The surface covered by the binder joined several helices, a short strand and neighbouring loops, with nonpolar side chains lying among lysines and arginines. It belonged to a PTS sugar transporter subunit IIA from an Alphaproteobacteria bacterium.

Target sequence: MKGFVMLKDLTFDLVLTDLKAQTQRKSLREIAGTLAGASGLDPAVLARLFIYKEKRQRSAIGRGVAIVDLQSIRVVRPLLALAVLDHSVDFRAPDGRGVDLVAALLSPLKDGPVHLQKISGVSRLLRDDILCESLRMAKDPDAVRLLLMRPEQRLSAA

The starting design was a 64-residue minibinder that laid two helices against this surface.

Starting sequence: MTAEELEKEFSKQLKNLIESSLKEMKGMSGEEAEIYLRHLLSVIEDVQDNMRLEMAILKAKEKQ

This is the structural model for those sequences.
């Protein structure tokens, strides 16, 4: 059962590597800067929104993974990014593990249910420990994109 | 856009979100529902934040 179409419809628009940030705040600023560039938003505003939202709802889900999300009326199309951090960063994760994989989803406000479906899909995808270790070891964005865009590879990696 | 129109738009979005979420949660396990609800609360807060921002912009335009 490939089941729900979510894995086949889950497309990462952006991949970030070589992120030097060693704090959560700096990590969120770097990620927001790239997303803002791709969407035409103000990078400082987007960074402040991500940091503000983090204070209200922890993004870390354990196993070195955080899922950061934001819906805004100013966003015209969804953007899903994967960031591989150079350093393990404290996101106050429930399992105490530092985060080095951050998925970020930016969506139009009206996408509500679809946004939630994508978050669930990303969470399911990043429960694959073999995939996550491959992502951590990838040295460039093209390698990361290849790992994320090959469902057959993900299934065999189980 | 007037304040009344803005409130109606946000009310419509919240209603659609809640109705869709109740449908989506049917059949979920307790674990699935907990994760889903946490993210649903996050989205509801996004709607509230966007409403507050748009009302502030509307107020600023009324002073011009």
């Amino acid at each position: 059962m490939k089941g729900f179409v979510m894995l086949k419809d889950l497309t990462f628009d952006l991949v970030l590597t070589d992120l030097k940030a060693q704090t959560q705040r700096k990590s969120l600023r770097e990620i927001a800067g790239t997303l803002a560039g791709a969407s035409g938003l103000d990078p400082a505003v987007l960074a402040r929104l991500f940091i503000y939202k983090e204070k209200r709802q922890r993004s870390a889900i354990g196993r070195g993974v955080a899922i950061v999300d934001l819906q805004s009326i100013r966003v015209v199309r969804p953007l899903l990014a994967l960031a591989v951090l150079d350093h393990s960063v404290d996101f106050r994760a429930p399992d105490g593990r530092g985060v080095d994989l951050v998925a970020a989803l930016l969506s139009p406000l009206k996408d509500g249910p679809v946004h939630l479906q994508k978050i669930s899909g990303v969470s399911r995808l990043l429960r694959d420990d073999i995939l996550c270790e491959s992502l951590r070891m990838a040295k460039d964005p093209d390698a990361v994109r290849l790992l994320l865009m090959r469902p057959e590879q993900r299934l065999s990696a189980a | 856009m007037t304040a009344e129109e803005l409130e109606k738009e946000f009310s419509k979005q919240l209603k659609n979100l809640i109705e869709s979420s109740l449908k989506e949660m049917k059949g979920m396990s307790g674990e699935e529902a907990e994760i889903y609800l946490r993210h649903l609360l996050s989205v509801i807060e996004d709607v509230q934040d966007n409403m507050r921002l748009e009302m502030a912009i509307l107020k600023a335009k009324e002073k011009q």

Every structure and binding outcome here was predicted by computation, and none was measured. Each step mutated the best design so far, called the template, and was compared with it.

The first step, Ser42→Phe in the binder's second helix, was predicted to diminish binding. Serine had hydrogen-bonded to target Lys53, and the variant could not be placed reliably. A bulky ring with no hydroxyl probably suited this polar spot poorly.

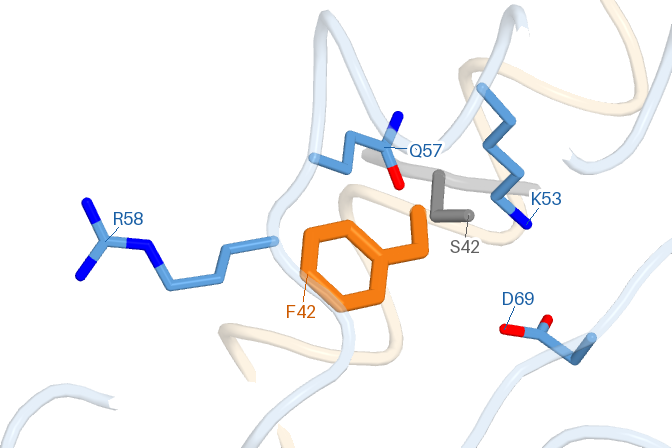
Ser42→Phe near target Lys53, Gln57 and Asp69, with the old side chain gray, the new one orange and target residues blue. In every panel, a dashed line is a polar contact in that particular model; a bond that most other predictions lack is treated as absent in the text.

Phe10→Leu + Gln13→Met, in the first helix, left predicted binding unchanged. Leucine only grazed target Leu109, on which the ring had rested, while methionine reached both Leu109 and Lys110. The two effects may have cancelled, and the template stayed.

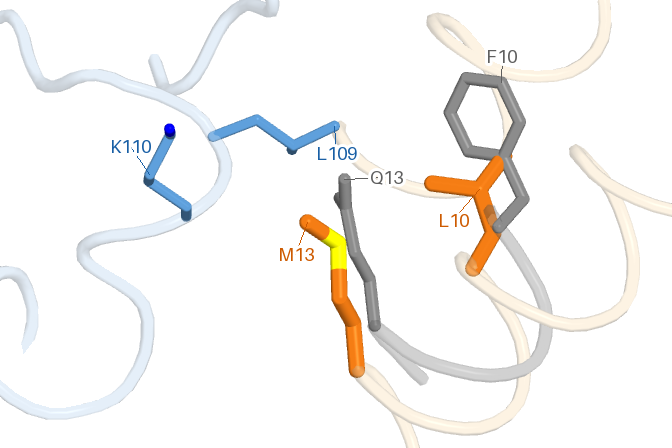
Phe10→Leu + Gln13→Met beside target Leu109 and Lys110.

Glu45→Arg + Asn50→Val gave a predicted loss. Glu45 had formed a salt bridge with target Arg56, and Asn50 had hydrogen-bonded to target Ser72 and the backbone of Gln71 and Ile73. Neither new side chain could supply those bonds, but no dependable complex emerged to show which mattered.

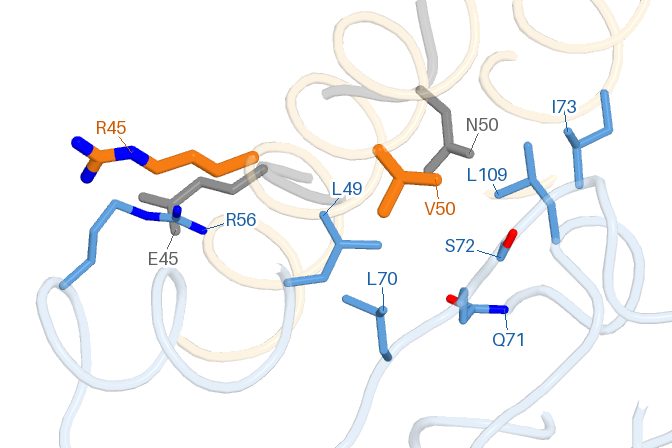
Glu45→Arg + Asn50→Val with target Arg56, Gln71, Ser72 and Ile73.

Glu24→Pro made no difference to predicted binding and was not kept. The first helix lost its hydrogen bond and packing with target Gln117, which suggested that this contact was dispensable.

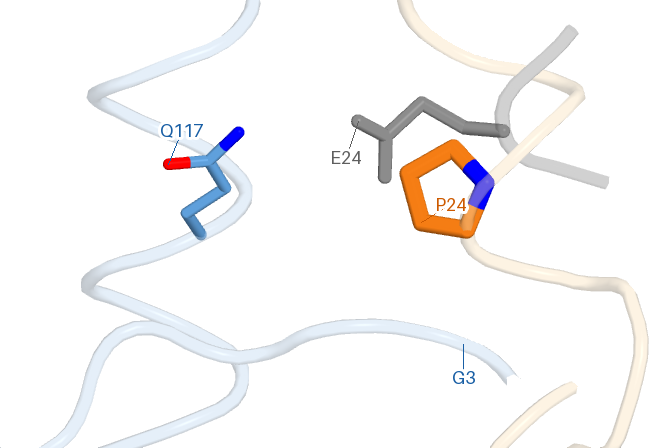
Glu24→Pro near target Gly3 and Gln117.

Val43→Ile scored below the template. Valine had sat against target Gln71 and Leu116 from the middle of the second helix. The variant's binding mode was uncertain, but one extra methyl group may have overfilled a snug site.

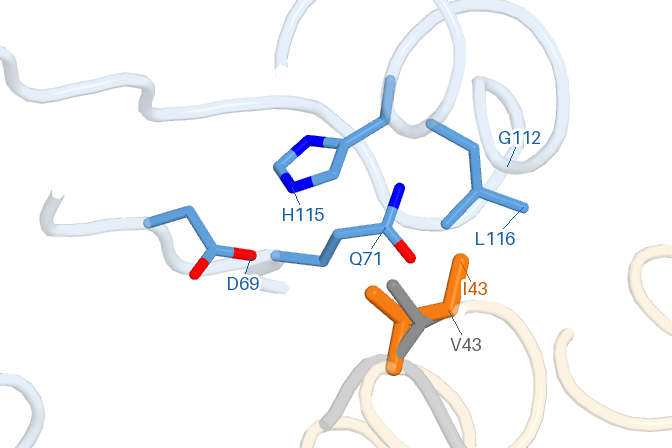
Val43→Ile among target Gln71, His115 and Leu116.

With Val47→Glu, predicted binding was reduced. Valine had lain against target Leu109, and the model found no convincing placement for the variant. Burying a carboxylate against leucine would be costly, a likely explanation.

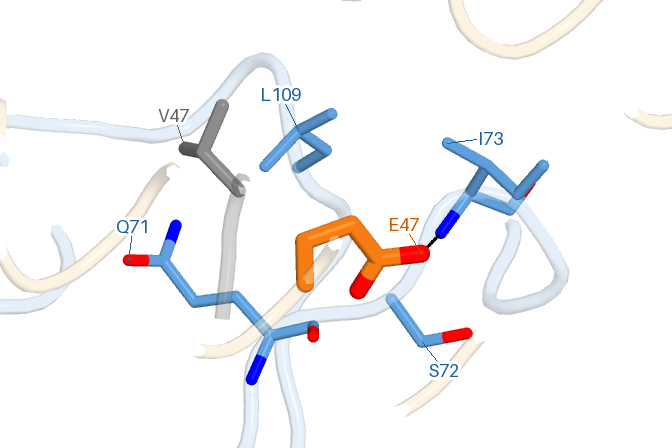
Val47→Glu near target Gln71, Ile73 and Leu109.

Gln13→Glu + Glu45→Lys was also predicted to diminish binding. One mutation put a charge where glutamine had touched target Leu109, and the other replaced the acidic partner of target Arg56 with a base. Either could have contributed, and the complex was too uncertain to interpret.

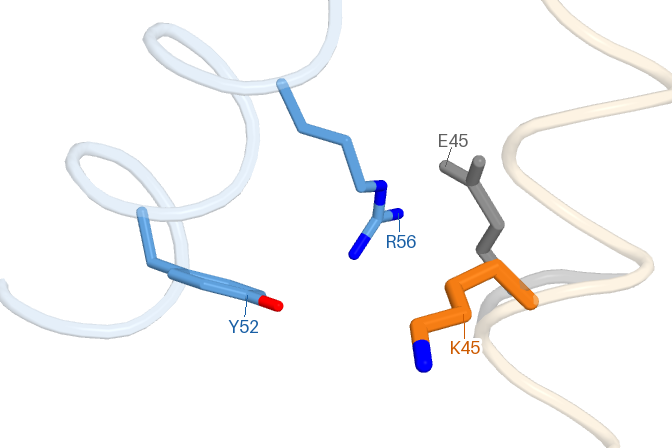
Glu45→Lys beside target Tyr52 and Arg56.

Ser42→Ala + Asp49→Asn brought a predicted loss. The pair removed the hydroxyl that bonded to target Lys53 and a charge that paired with target Arg56, leaving no trustworthy structure. Both replacements tried at position 42 lacked the hydroxyl, although here its role was not isolated.

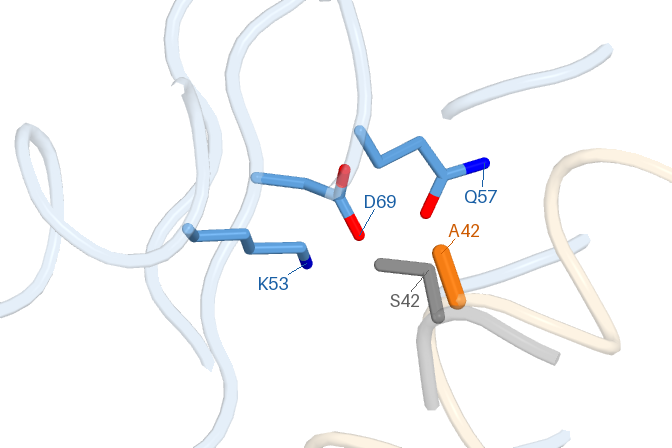
Ser42→Ala near target Lys53, Gln57 and Asp69.

Gly27→Lys + Asp46→Gly was predicted to boost binding and became the template. Position 27 made no lasting target contact before or after. Asp46 had formed a salt bridge with target Lys53 and a hydrogen bond to the backbone of Gln71, but had also sat close to the like charge of target Asp69.

Glycine gave up all of these, and the binder shifted. Its Glu9 and Phe10 now met target Ile73, and its Ser42 bonded to target Gln57. Relief of crowding or repulsion was a plausible cause, though neither mutation was tested alone.

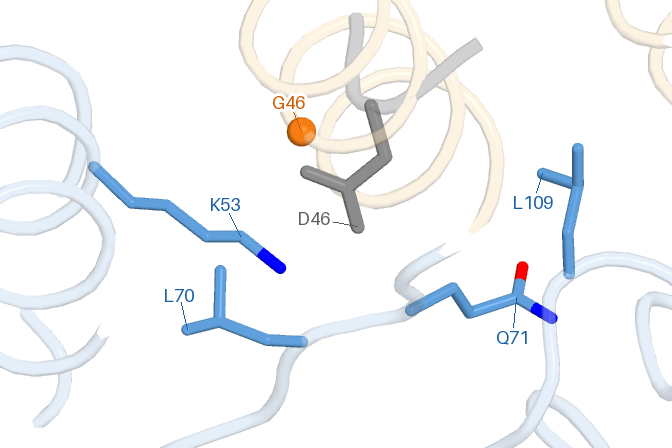
Asp46→Gly with target Lys53, Leu70 and Gln71.

Arg52→Glu, in the second helix, scored below this new template. The arginine had been near target Arg56, so reversing its charge might have seemed helpful, yet glutamate found no steady partner. The contacts did not explain the result.

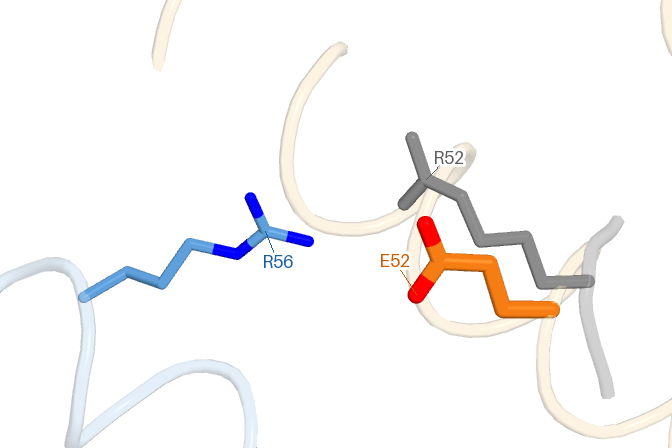
Arg52→Glu near target Arg56.

Asn50→Arg + Ile57→Met caused a large predicted loss. Asn50 had rested on target Ser72 and bonded to the backbone of Ile73, whereas binder Ile57 only brushed target Arg74. The variant could not be positioned with confidence. A long arginine may have been unable to replace the short amide, but methionine's share was unknown.

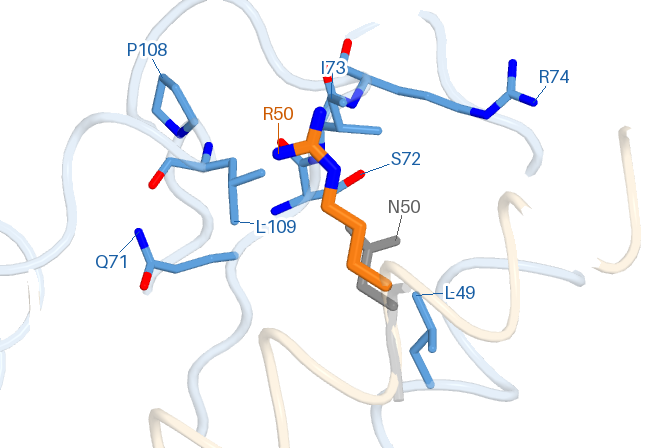
Asn50→Arg, laid onto the earlier design's pose, with target Gln71, Ser72, Ile73 and Arg74.

His39→Leu produced a large predicted gain and was carried forward. Histidine had made only glancing contact with target Leu116 and Ile119, while leucine settled against Ile119 and Ser120. A nonpolar side chain probably matched this largely hydrophobic helix face better. Further along, binder Glu45 regained packing against target Arg56, and binder Asp49 met target Tyr52.

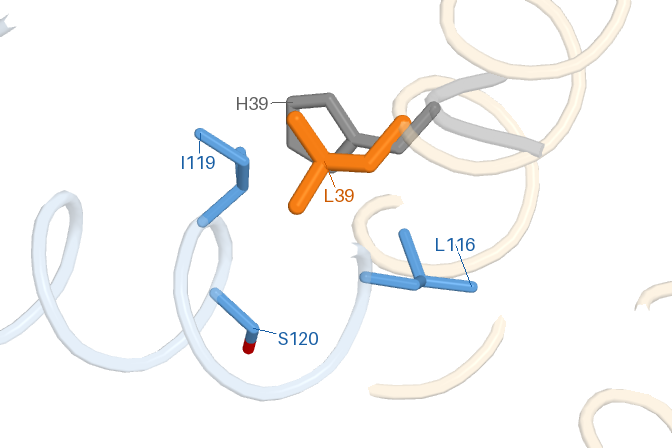
His39→Leu against target Leu116, Ile119 and Ser120.

Predicted binding was sharply reduced by Phe10→Tyr. The ring still touched target Ile73 and Leu109, and it added a hydrogen bond to the Ile73 backbone. However, binder Asn50 lost its own bond to that backbone, and binder Glu54 lost its packing on Ile73. The new hydroxyl seemed to disturb more than it supplied.

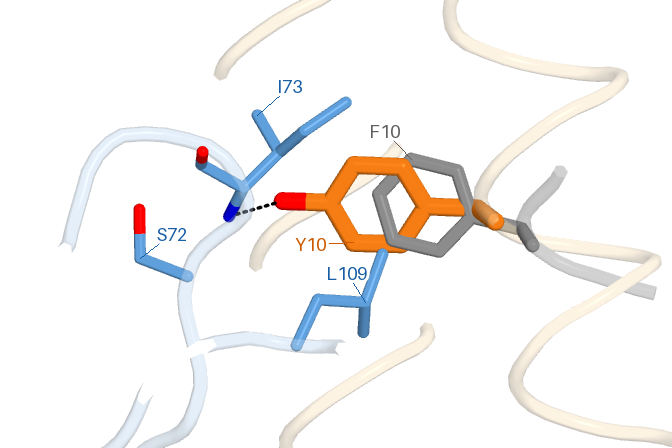
Phe10→Tyr beside target Ser72, Ile73 and Leu109.

After Glu31→Asp, predicted binding was unchanged, as was the template. Neither acid made steady contact with the target from this position in the second helix.

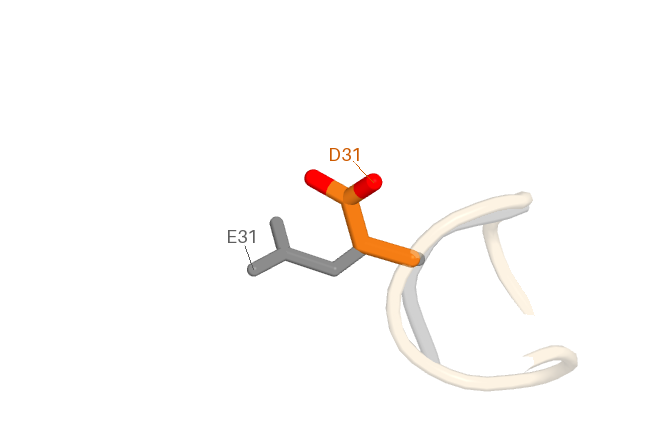
Glu31→Asp, with no target residue close enough to be drawn.

Asp49→Thr scored above the template and replaced it. Aspartate had touched target Tyr52 and formed a salt bridge with Arg56. Threonine surrendered the bridge but packed on both Tyr52 and Leu49 of the target, perhaps helped by its methyl group. Binder Val43 also gained contact with target Leu116 and Ile119, and binder Ser42 bonded to target Asp69. This salt bridge was evidently replaceable when new packing came in exchange.

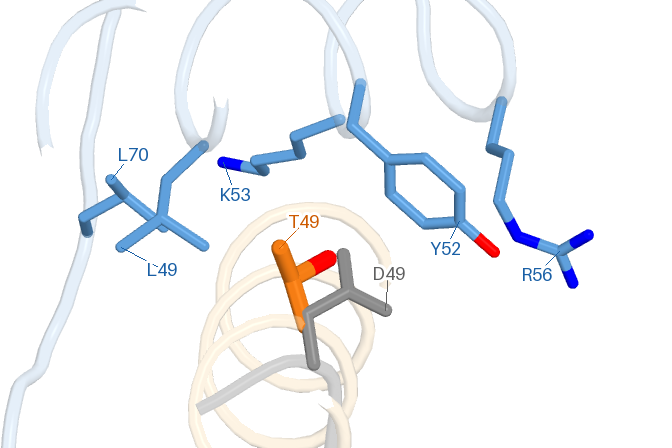
Asp49→Thr among target Leu49, Tyr52 and Arg56.

Gln13→Leu was predicted to diminish binding. Glutamine had spanned target Leu109 and Lys110, but leucine touched only Leu109, and binder Leu17 lost contact with target Gly112. Reach may have mattered more than hydrophobicity here, consistent with the unbranched methionine tolerated in an earlier pair.

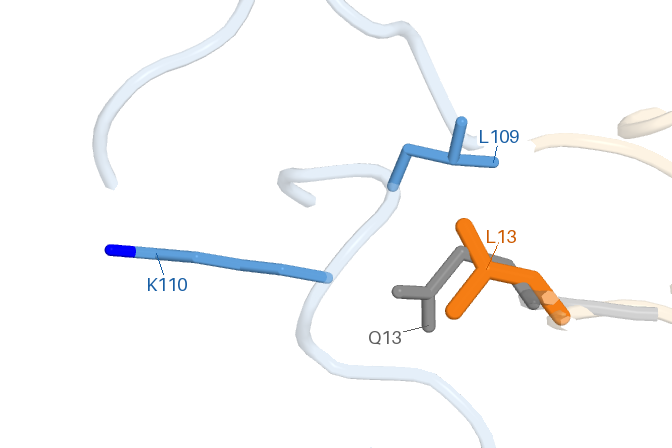
Gln13→Leu beside target Leu109 and Lys110.

Combining the two as Phe10→Tyr + Gln13→Leu also gave a predicted loss. Tyrosine kept target Leu109 but not Ile73, and leucine traded target Lys110 for Gly112. Binder Asn50 bonded to target Ser72 and again lost its bond to the Ile73 backbone, a change shared by both tyrosine variants.

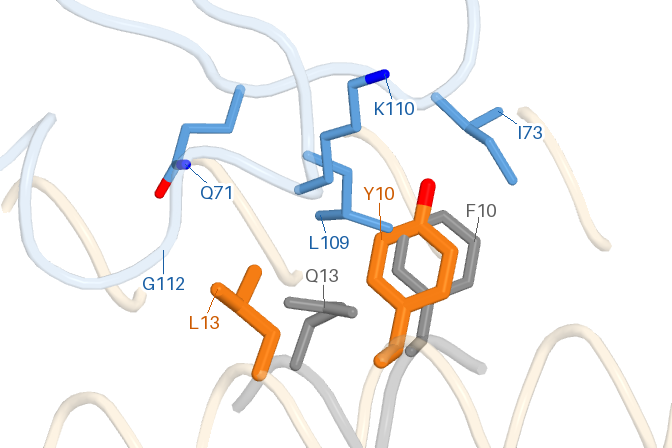
Phe10→Tyr + Gln13→Leu with target Ile73, Leu109, Lys110 and Gly112.

Val47→Ile scored level with the template and was not adopted. Both side chains packed on target Gln71 and Leu109, so this site appeared to accept an extra methyl group without rewarding it.

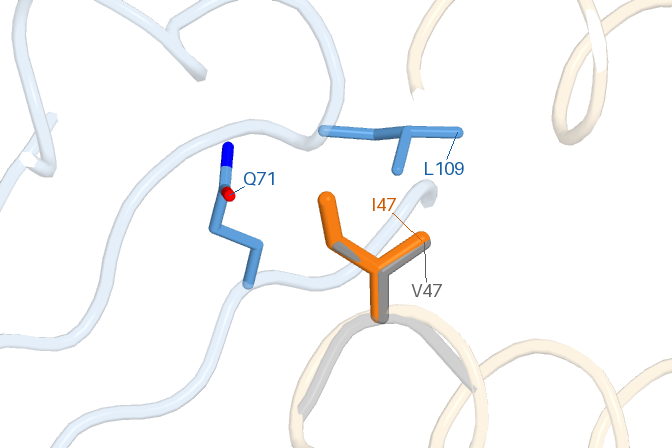
Val47→Ile against target Gln71 and Leu109.

The best design overall carried Gly27→Lys + His39→Leu + Asp46→Gly + Asp49→Thr. It scored far above the starting design in predicted binding, and its interface was modelled with confidence.

Final sequence: MTAEELEKEFSKQLKNLIESSLKEMKKMSGEEAEIYLRLLLSVIEGVQTNMRLEMAILKAKEKQ

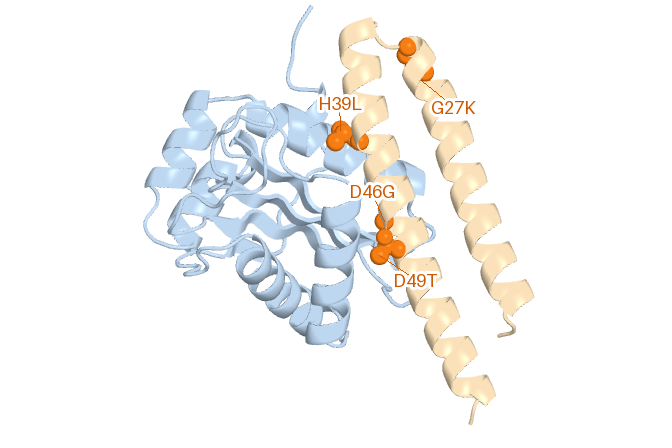
The whole final complex, with the target pale blue, the binder pale orange and the side chains that differ from the start as orange spheres.

On this target, the predictions favored closely fitted nonpolar side chains. Binder Leu39, Leu40 and Val43 covered the target helix bearing Leu116 and Ile119. Phe10 and a valine or isoleucine at binder position 47 covered target Leu109, with Gln13 extending to Lys110. Binder Thr49 suited target Leu49 and Tyr52 better than an acid did, and glycine at binder position 46 was favored in the company of Lys27.

The polar contacts that seemed worth preserving ran from binder Ser42 to target Lys53 and Asp69, from Glu45 to target Arg56, and from Asn50 to the target's Ile73 backbone, although the evidence for the last two came largely from paired mutations. Within the binder, the predictions argued against extra bulk at 42 or 43, glutamate at 47 or 52, tyrosine at 10 and leucine at 13.